A tyrosine on one of the target's helices is the landmark of this site, with leucines and an alanine beside it and a pair of arginines about two turns away. The target is a putative CBS domain-containing protein from Rhodospirillales, possibly just one domain of it, and the design is a 67-residue minibinder that meets it with two helices.

Target sequence: MKVSKFLKLHGMLLLTMHPDFTLAEAARRFAQPVGSRKFSLAVVTDVDDHVLGVLSLGDIAHALGKYEEKAAHMLVRDVMTTAITSCGVDDDLEDVLKRMAGTGIRHMPVLEGGKLSGLVARRDALEFLYQQASLDVAHLTDWLFRSDARY

Starting binder: MSEEDDEEFREFLRAVLRFLREGGPDIDLDNPADREKFLDFLERAFDYFIENGKPPPPEKMEEMMKQ

Computed backbone of the complex, before any changes:
Amino acid sequence: MKVSKFLKLHGMLLLTMHPDFTLAEAARRFAQPVGSRKFSLAVVTDVDDHVLGVLSLGDIAHALGKYEEKAAHMLVRDVMTTAITSCGVDDDLEDVLKRMAGTGIRHMPVLEGGKLSGLVARRDALEFLYQQASLDVAHLTDWLFRSDARY
Amino acid sequence: MSEEDDEEFREFLRAVLRFLREGGPDIDLDNPADREKFLDFLERAFDYFIENGKPPPPEKMEEMMKQ
Repeated sequence: MKVSKFLKLHGMLLLTMHPDFTLAEAARRFAQPVGSRKFSLAVVTDVDDHVLGVLSLGDIAHALGKYEEKAAHMLVRDVMTTAITSCGVDDDLEDVLKRMAGTGIRHMPVLEGGKLSGLVARRDALEFLYQQASLDVAHLTDWLFRSDARY
Repeated sequence: MSEEDDEEFREFLRAVLRFLREGGPDIDLDNPADREKFLDFLERAFDYFIENGKPPPPEKMEEMMKQ
């Protein structure tokens, strides 16, 4: 399955941030649910949707532990991870999962034409593919045992 | 990805499905705590599959589920 198809069917919500946000502003953005969804990772982008880095709640927690109350005025660009690994919309989702397992990466920004198009969270992709497999098995089993004898 | 790689991954997912249906603990995926426990297990099982080229045996899956 292509990453583009996963993004379309899964309907992933994506949190983005500007690199000039303070960590206090970033923390407030993480604390604001979108619907029932809470975020643990944000993609840091410029105004043209070029990916500059990623920021996790762990990054904010680390800065708070190191710099205490001063951390709230530090900027996202000062603590974000800039050595990011991304994937393309035409990449195979299972290959992306294998790359994540091999490198310990849990999230990959998805790029289309060099701009942010979505995010693959390893956990979400595995759950989605498990649910697809579960539906396929249930459908086949139901069809075999409730067959109308057309086969 | 090749047809054989796709089939190996599908076999991994079927092994997990079989484990949960035939001997795994009752897990309610509508319960948030059970869902988190299941997803933790699924990630560990996938890591095993990638490292070993085959799904975890049922005894290993039981160990992973208890964590």

Every structure and outcome here comes from computation, with nothing measured at the bench. Target residues discussed below are numbered 92 and above, and lower numbers belong to the binder.

At the start, binder L13, V16, L17, L20, F38 and L42 surround that tyrosine, Y130. Acids on the binder's second helix face target R122 and R123, while its N-terminal end lies near E94 and D95. Each round modifies the parent, the best design so far.

Round 1 sets R21→E against the parent, and predicted binding favors the variant. On the first helix, the arginine only grazes target S134, V137 and A138, and the glutamate has no lasting contact. Elsewhere, binder F9 gains L126 and M1 loses E94. These contacts do not readily explain the gain, but E21 is carried forward.

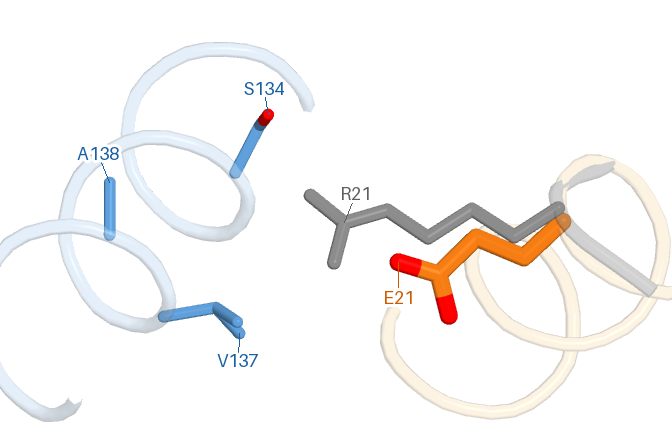
R21→E near target S134, V137 and A138, with the old side chain gray, the new one orange and target residues blue. Dashes in these pictures mark polar contacts in a single prediction; the description keeps to bonds found in a majority of the models.

Round 2 combines S2→A, R10→K, L17→M and L39→E, and the call is that predicted binding is sharply down. The variant cannot be placed reliably on the target. In the parent, S2 and R10 have no steady partners, L17 lies against Y130, A133 and S134, and L39 rests on R123 and E127. A carboxylate beside E127 is a plausible culprit, though the four replacements cannot be separated. None is kept.

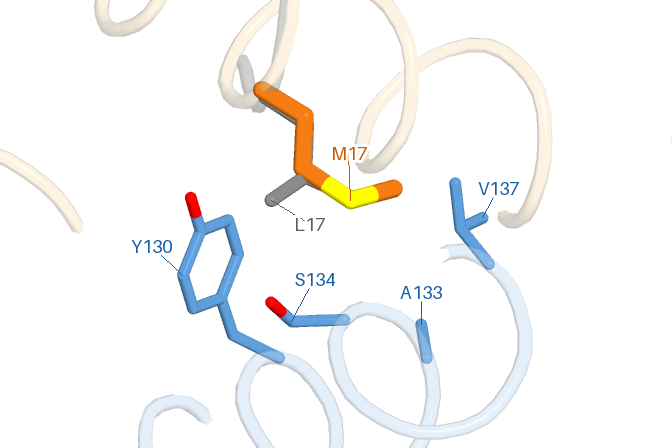
L17→M with target Y130, A133, S134 and V137.

In round 3, the model suggests that S2→Q leaves affinity about where it was. The glutamine reaches from the N-terminal loop to hydrogen-bond with target D95, where serine had no partner. An exposed bond on a flexible end probably gains little over bonding to water. The parent stays.

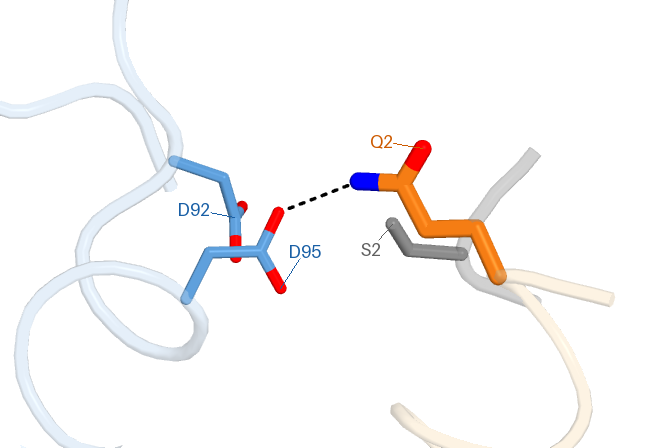
S2→Q beside target D92 and D95.

Round 4 compares D6→G with the parent, and the predicted advantage goes to the variant. The aspartate, early in the first helix, sits close to target D92 and E94, whereas glycine merely brushes E94. Relief of charge repulsion is the likely benefit, apparently enough to offset glycine's poor helix propensity. G6 is kept.

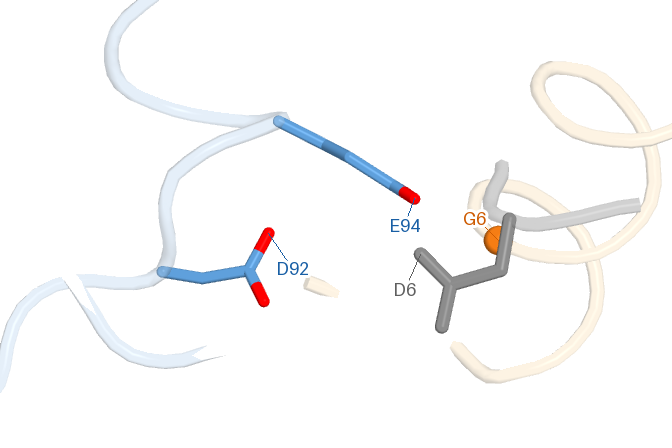
D6→G beside target D92 and E94.

For D47→F in round 5, computed binding is down. The second helix trades a salt bridge with R122 for ring packing against A101 and R122. Binder L42 gains contact with Y130, but E43 loses its bridge to R106, and the backbone hydrogen bonds from E36 to R123 and E43 to R122 disappear. This basic patch seems to prefer a countercharge to extra hydrophobic surface, so D47 stays.

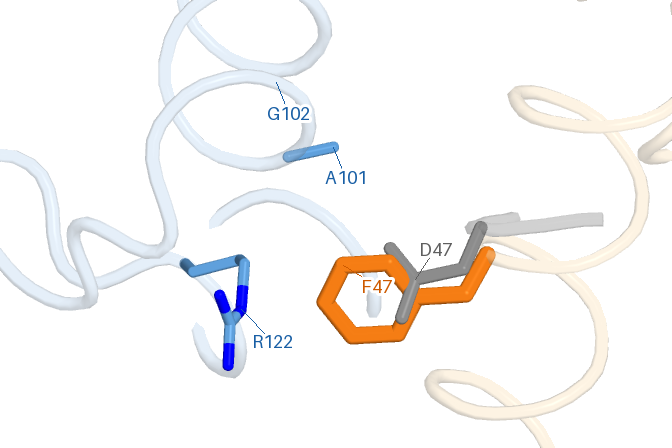
D47→F with target A101, G102 and R122.

Round 6 tries V16→M, which the model suggests leaves affinity essentially unchanged. Both side chains lean on Y130 from the first helix, and methionine's extra length finds no new partner. Valine remains.

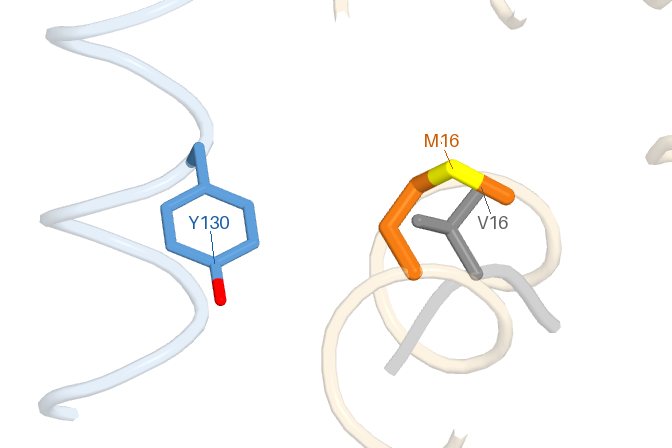
V16→M against target Y130.

Round 7 puts F38→L against the parent, and predicted binding favors the parent by a wide margin. Leucine still reaches Y130 from the second helix, but its neighbors shift: L13 loses Y130, L42 moves from L126 to Y130, and E36 loses its backbone hydrogen bond to R123. I infer that the larger, flat ring holds the cluster around the tyrosine in register. F38 stays.

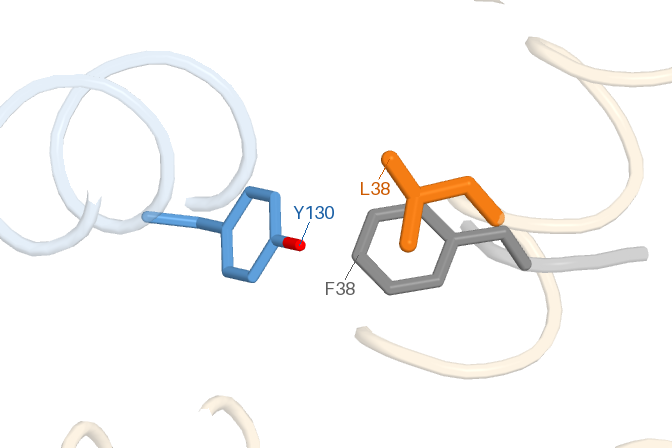
F38→L against target Y130.

The call for V16→I in round 8 is that modelled binding is flat. Isoleucine keeps the Y130 contact, while binder E43 loses its backbone hydrogen bond to R122. With valine, methionine and isoleucine performing alike, added bulk here appears to buy nothing. The parent is unchanged.

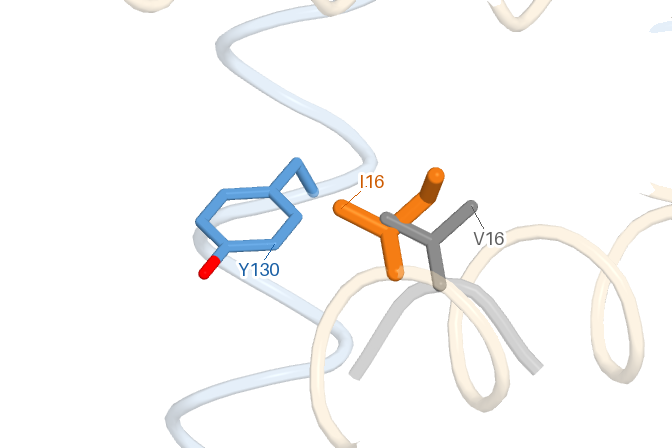
V16→I against target Y130.

Round 9 brings V16→A, L42→D, F46→Y and I50→P, and the model suggests far lower affinity. No dependable arrangement of the complex emerges. In the parent, V16 touches Y130, L42 covers L126, F46 lies on L97, A101 and L126, and I50 meets K98 and A101. Burying an aspartate or putting proline in a helix could each be costly, but no single replacement can be blamed. All are dropped.

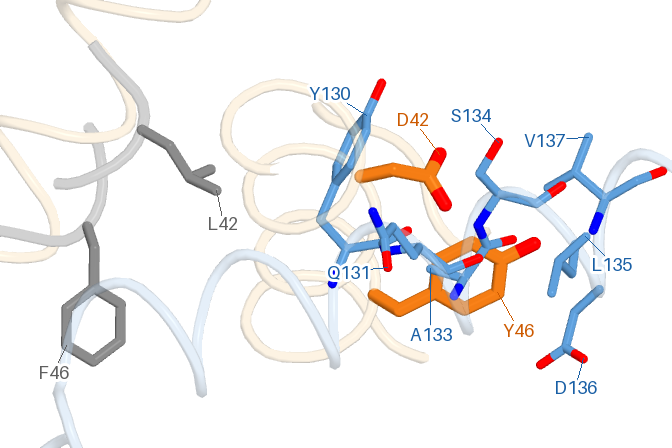
F46→Y and L42→D, with the variant laid onto the parent's pose and target residues including Y130, A133 and V137 drawn.

Round 10 is L17→Y versus the parent, a tie in predicted binding. Tyrosine retains Y130 and S134 and exchanges A133 for V137, which binder R14 now also touches. The contact seems to slide along the target helix without fitting it better, and the replacement is not kept.

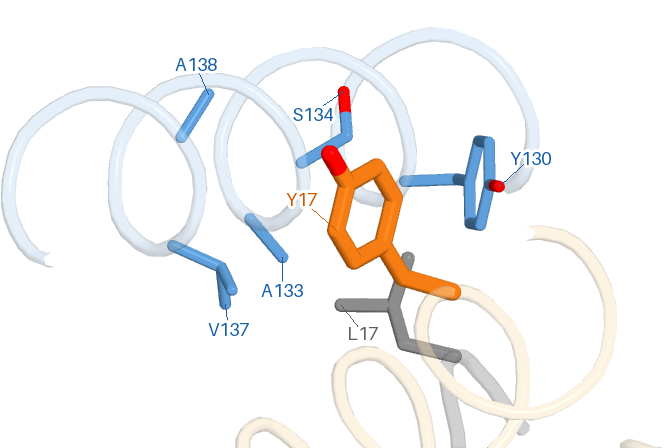
L17→Y with target Y130, A133, S134, V137 and A138.

For L17→I in round 11, predicted binding is up. Isoleucine touches the same Y130, A133 and S134 as leucine, and E43 even loses its backbone hydrogen bond to R122, so the contacts alone offer no explanation. Branching nearer the backbone may fit this surface more closely. I17 joins the parent.

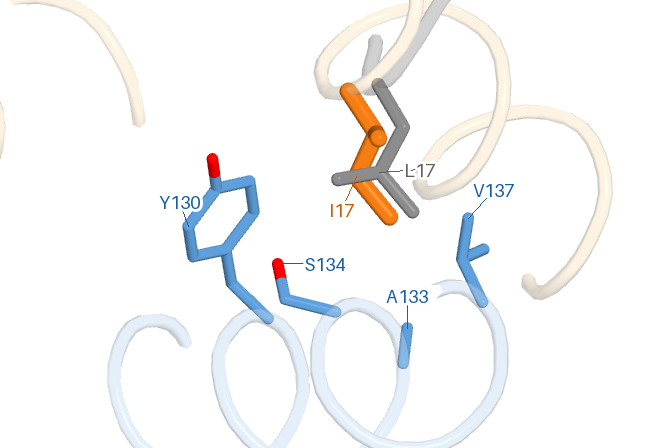
L17→I with target Y130, A133, S134 and V137.

In round 12, the model suggests that F9→V raises affinity. Phenylalanine lies against E94 and L129, while valine meets E94 and K98. Its first-helix neighbors also engage K98, D5 by packing and E8 through a salt bridge. The smaller side chain probably lets this end of the helix settle toward the lysine. V9 is carried forward.

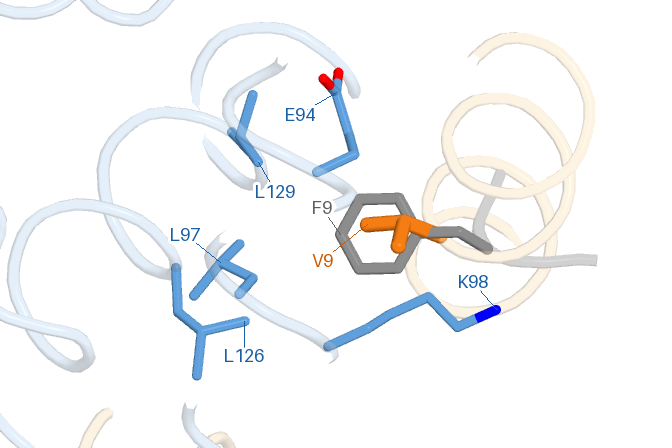
F9→V among target E94, L97, K98, L126 and L129.

Round 13 matches F46→Y alone against the parent, and predicted binding comes out even. Phenylalanine contacts L97, K98, A101 and L126; tyrosine keeps only L126 and adds R122, perhaps because its hydroxyl prefers polar surroundings. New salt bridges, R10 to E94 and D47 to R106, may offset V9 and I50 both losing K98. This replacement by itself therefore does not account for round 9. F46 stays.

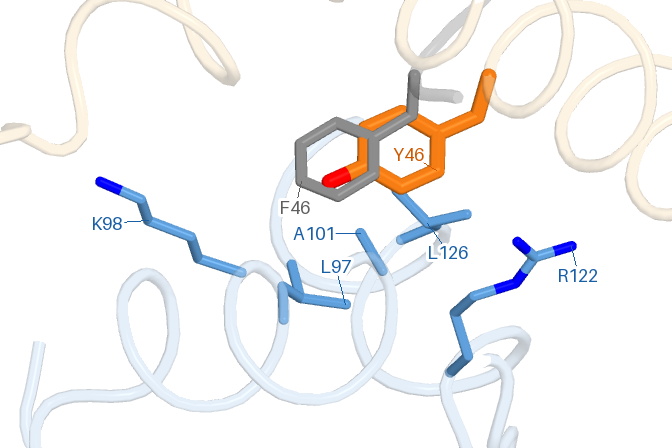
F46→Y among target L97, K98, A101, R122 and L126.

The call for E8→L in round 14 is that computed binding is down. The salt bridge to K98 gives way to a glancing touch, and V9 loses the lysine too. The charge pair that appeared in round 12 seems to help hold this part of the first helix in place, and E8 is retained.

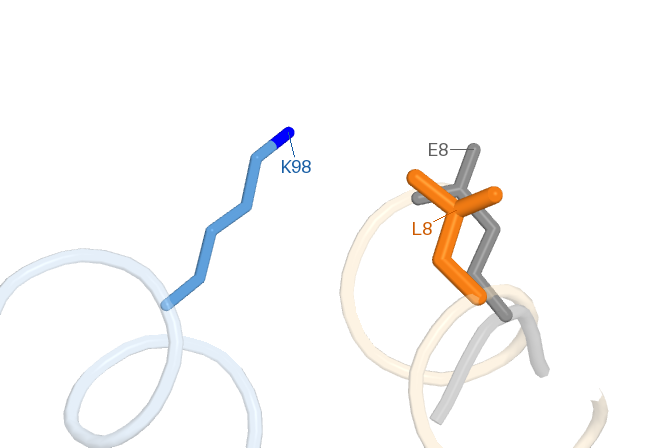
E8→L beside target K98.

Round 15 makes E43→K, which the model suggests leaves affinity much lower. From the second helix, the glutamate bridges to R106, R122 and R123; with lysine, the binder has no trustworthy placement. A positive charge among these arginines presumably turns attraction into repulsion. The parent stands.

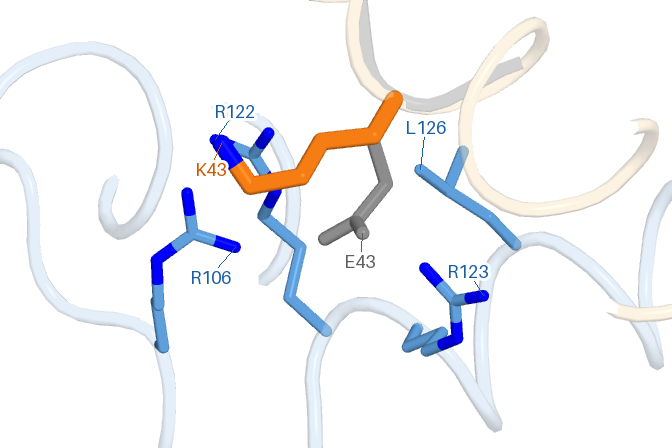
E43→K, with the variant laid onto the parent's pose, near target R106, R122, R123 and L126.

Round 16 sets E3→S, D5→S, R14→L and L20→M against the parent, with the predicted advantage to the variant. In the loop, S3 hydrogen-bonds to D92, where E3 had no steady partner. D5 bridged to K98 but sat near the like-charged D95; S5 hydrogen-bonds to both and rests against E94 and D95. L14 just reaches V137, and M20 has less contact with Y130 than L20 did. Meanwhile R10 gains a bridge to D136 and V9 loses K98. Swapping acids for hydroxyls beside an acidic patch is an appealing explanation, but the credit belongs to the group, and all four are kept.

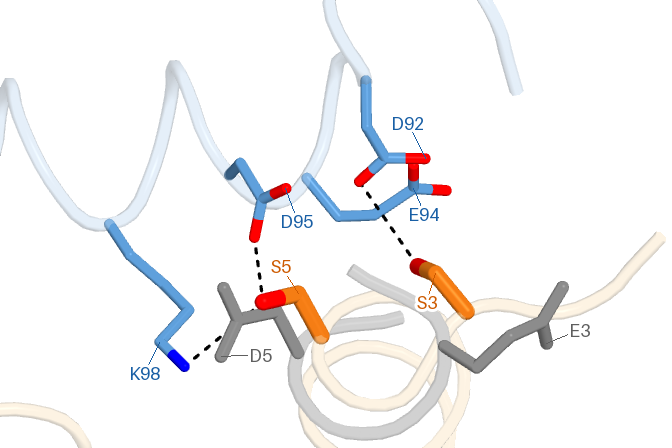
D5→S and E3→S with target D92, E94, D95 and K98.

For R10→Y in round 17, expected binding is flat. The first-helix arginine's salt bridge to D136 becomes a hydrogen bond, the ring lies against A133, and binder I17 gains V137. The exchange looks roughly even, and R10 stays.

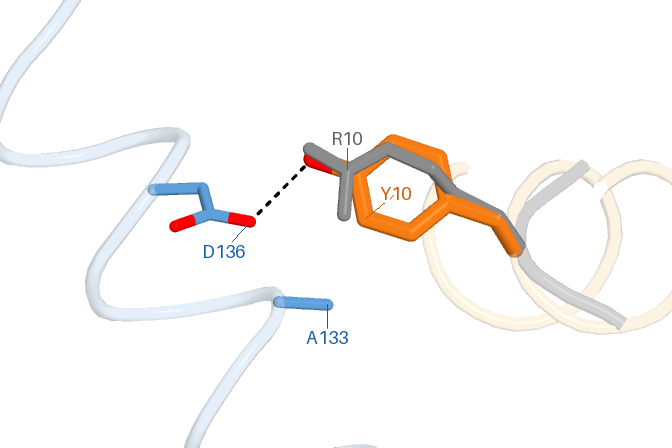
R10→Y beside target A133 and D136.

The best design is the one from round 16, carrying E3→S, D5→S, D6→G, F9→V, R14→L, L17→I, L20→M and R21→E. It is predicted to bind far better than the start, with a confidently modelled interface.

Final binder: MSSESGEEVREFLLAVIRFMEEGGPDIDLDNPADREKFLDFLERAFDYFIENGKPPPPEKMEEMMKQ

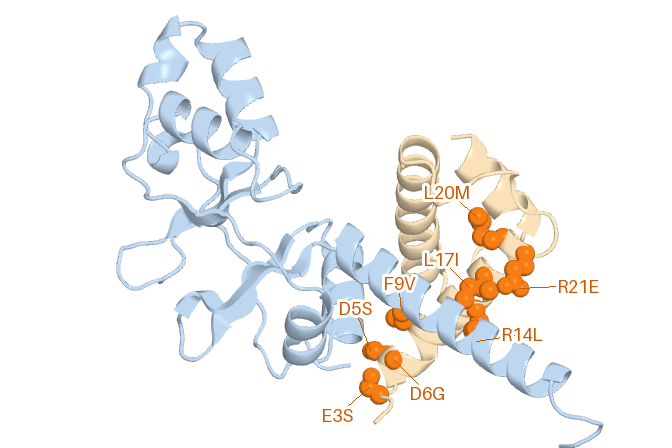
The final complex, with the target pale blue, the binder pale orange and side chains that differ from the start as orange spheres.

For this target, the predictions favor a hydrophobic cradle around Y130 and L126, built from binder L13, V16, I17, F38 and L42. Position 38 strongly prefers phenylalanine to leucine, 17 does best with isoleucine among those tried, and 16 accepts several nonpolar side chains. F46 and I50 extend the packing toward K98 and A101, with tyrosine tolerated at 46.

Around that core, they favor acids at 36, 40, 43 and 47 facing R122 and R123, glutamate at 8 for K98, and arginine or tyrosine at 10 for D136. Near D92, E94 and D95, they favor small, uncharged residues, as in S3, S5, G6 and V9. They argue against an acid at 6, trading the salt bridges at 8 or 47 for hydrophobic bulk, and especially a positive charge at 43.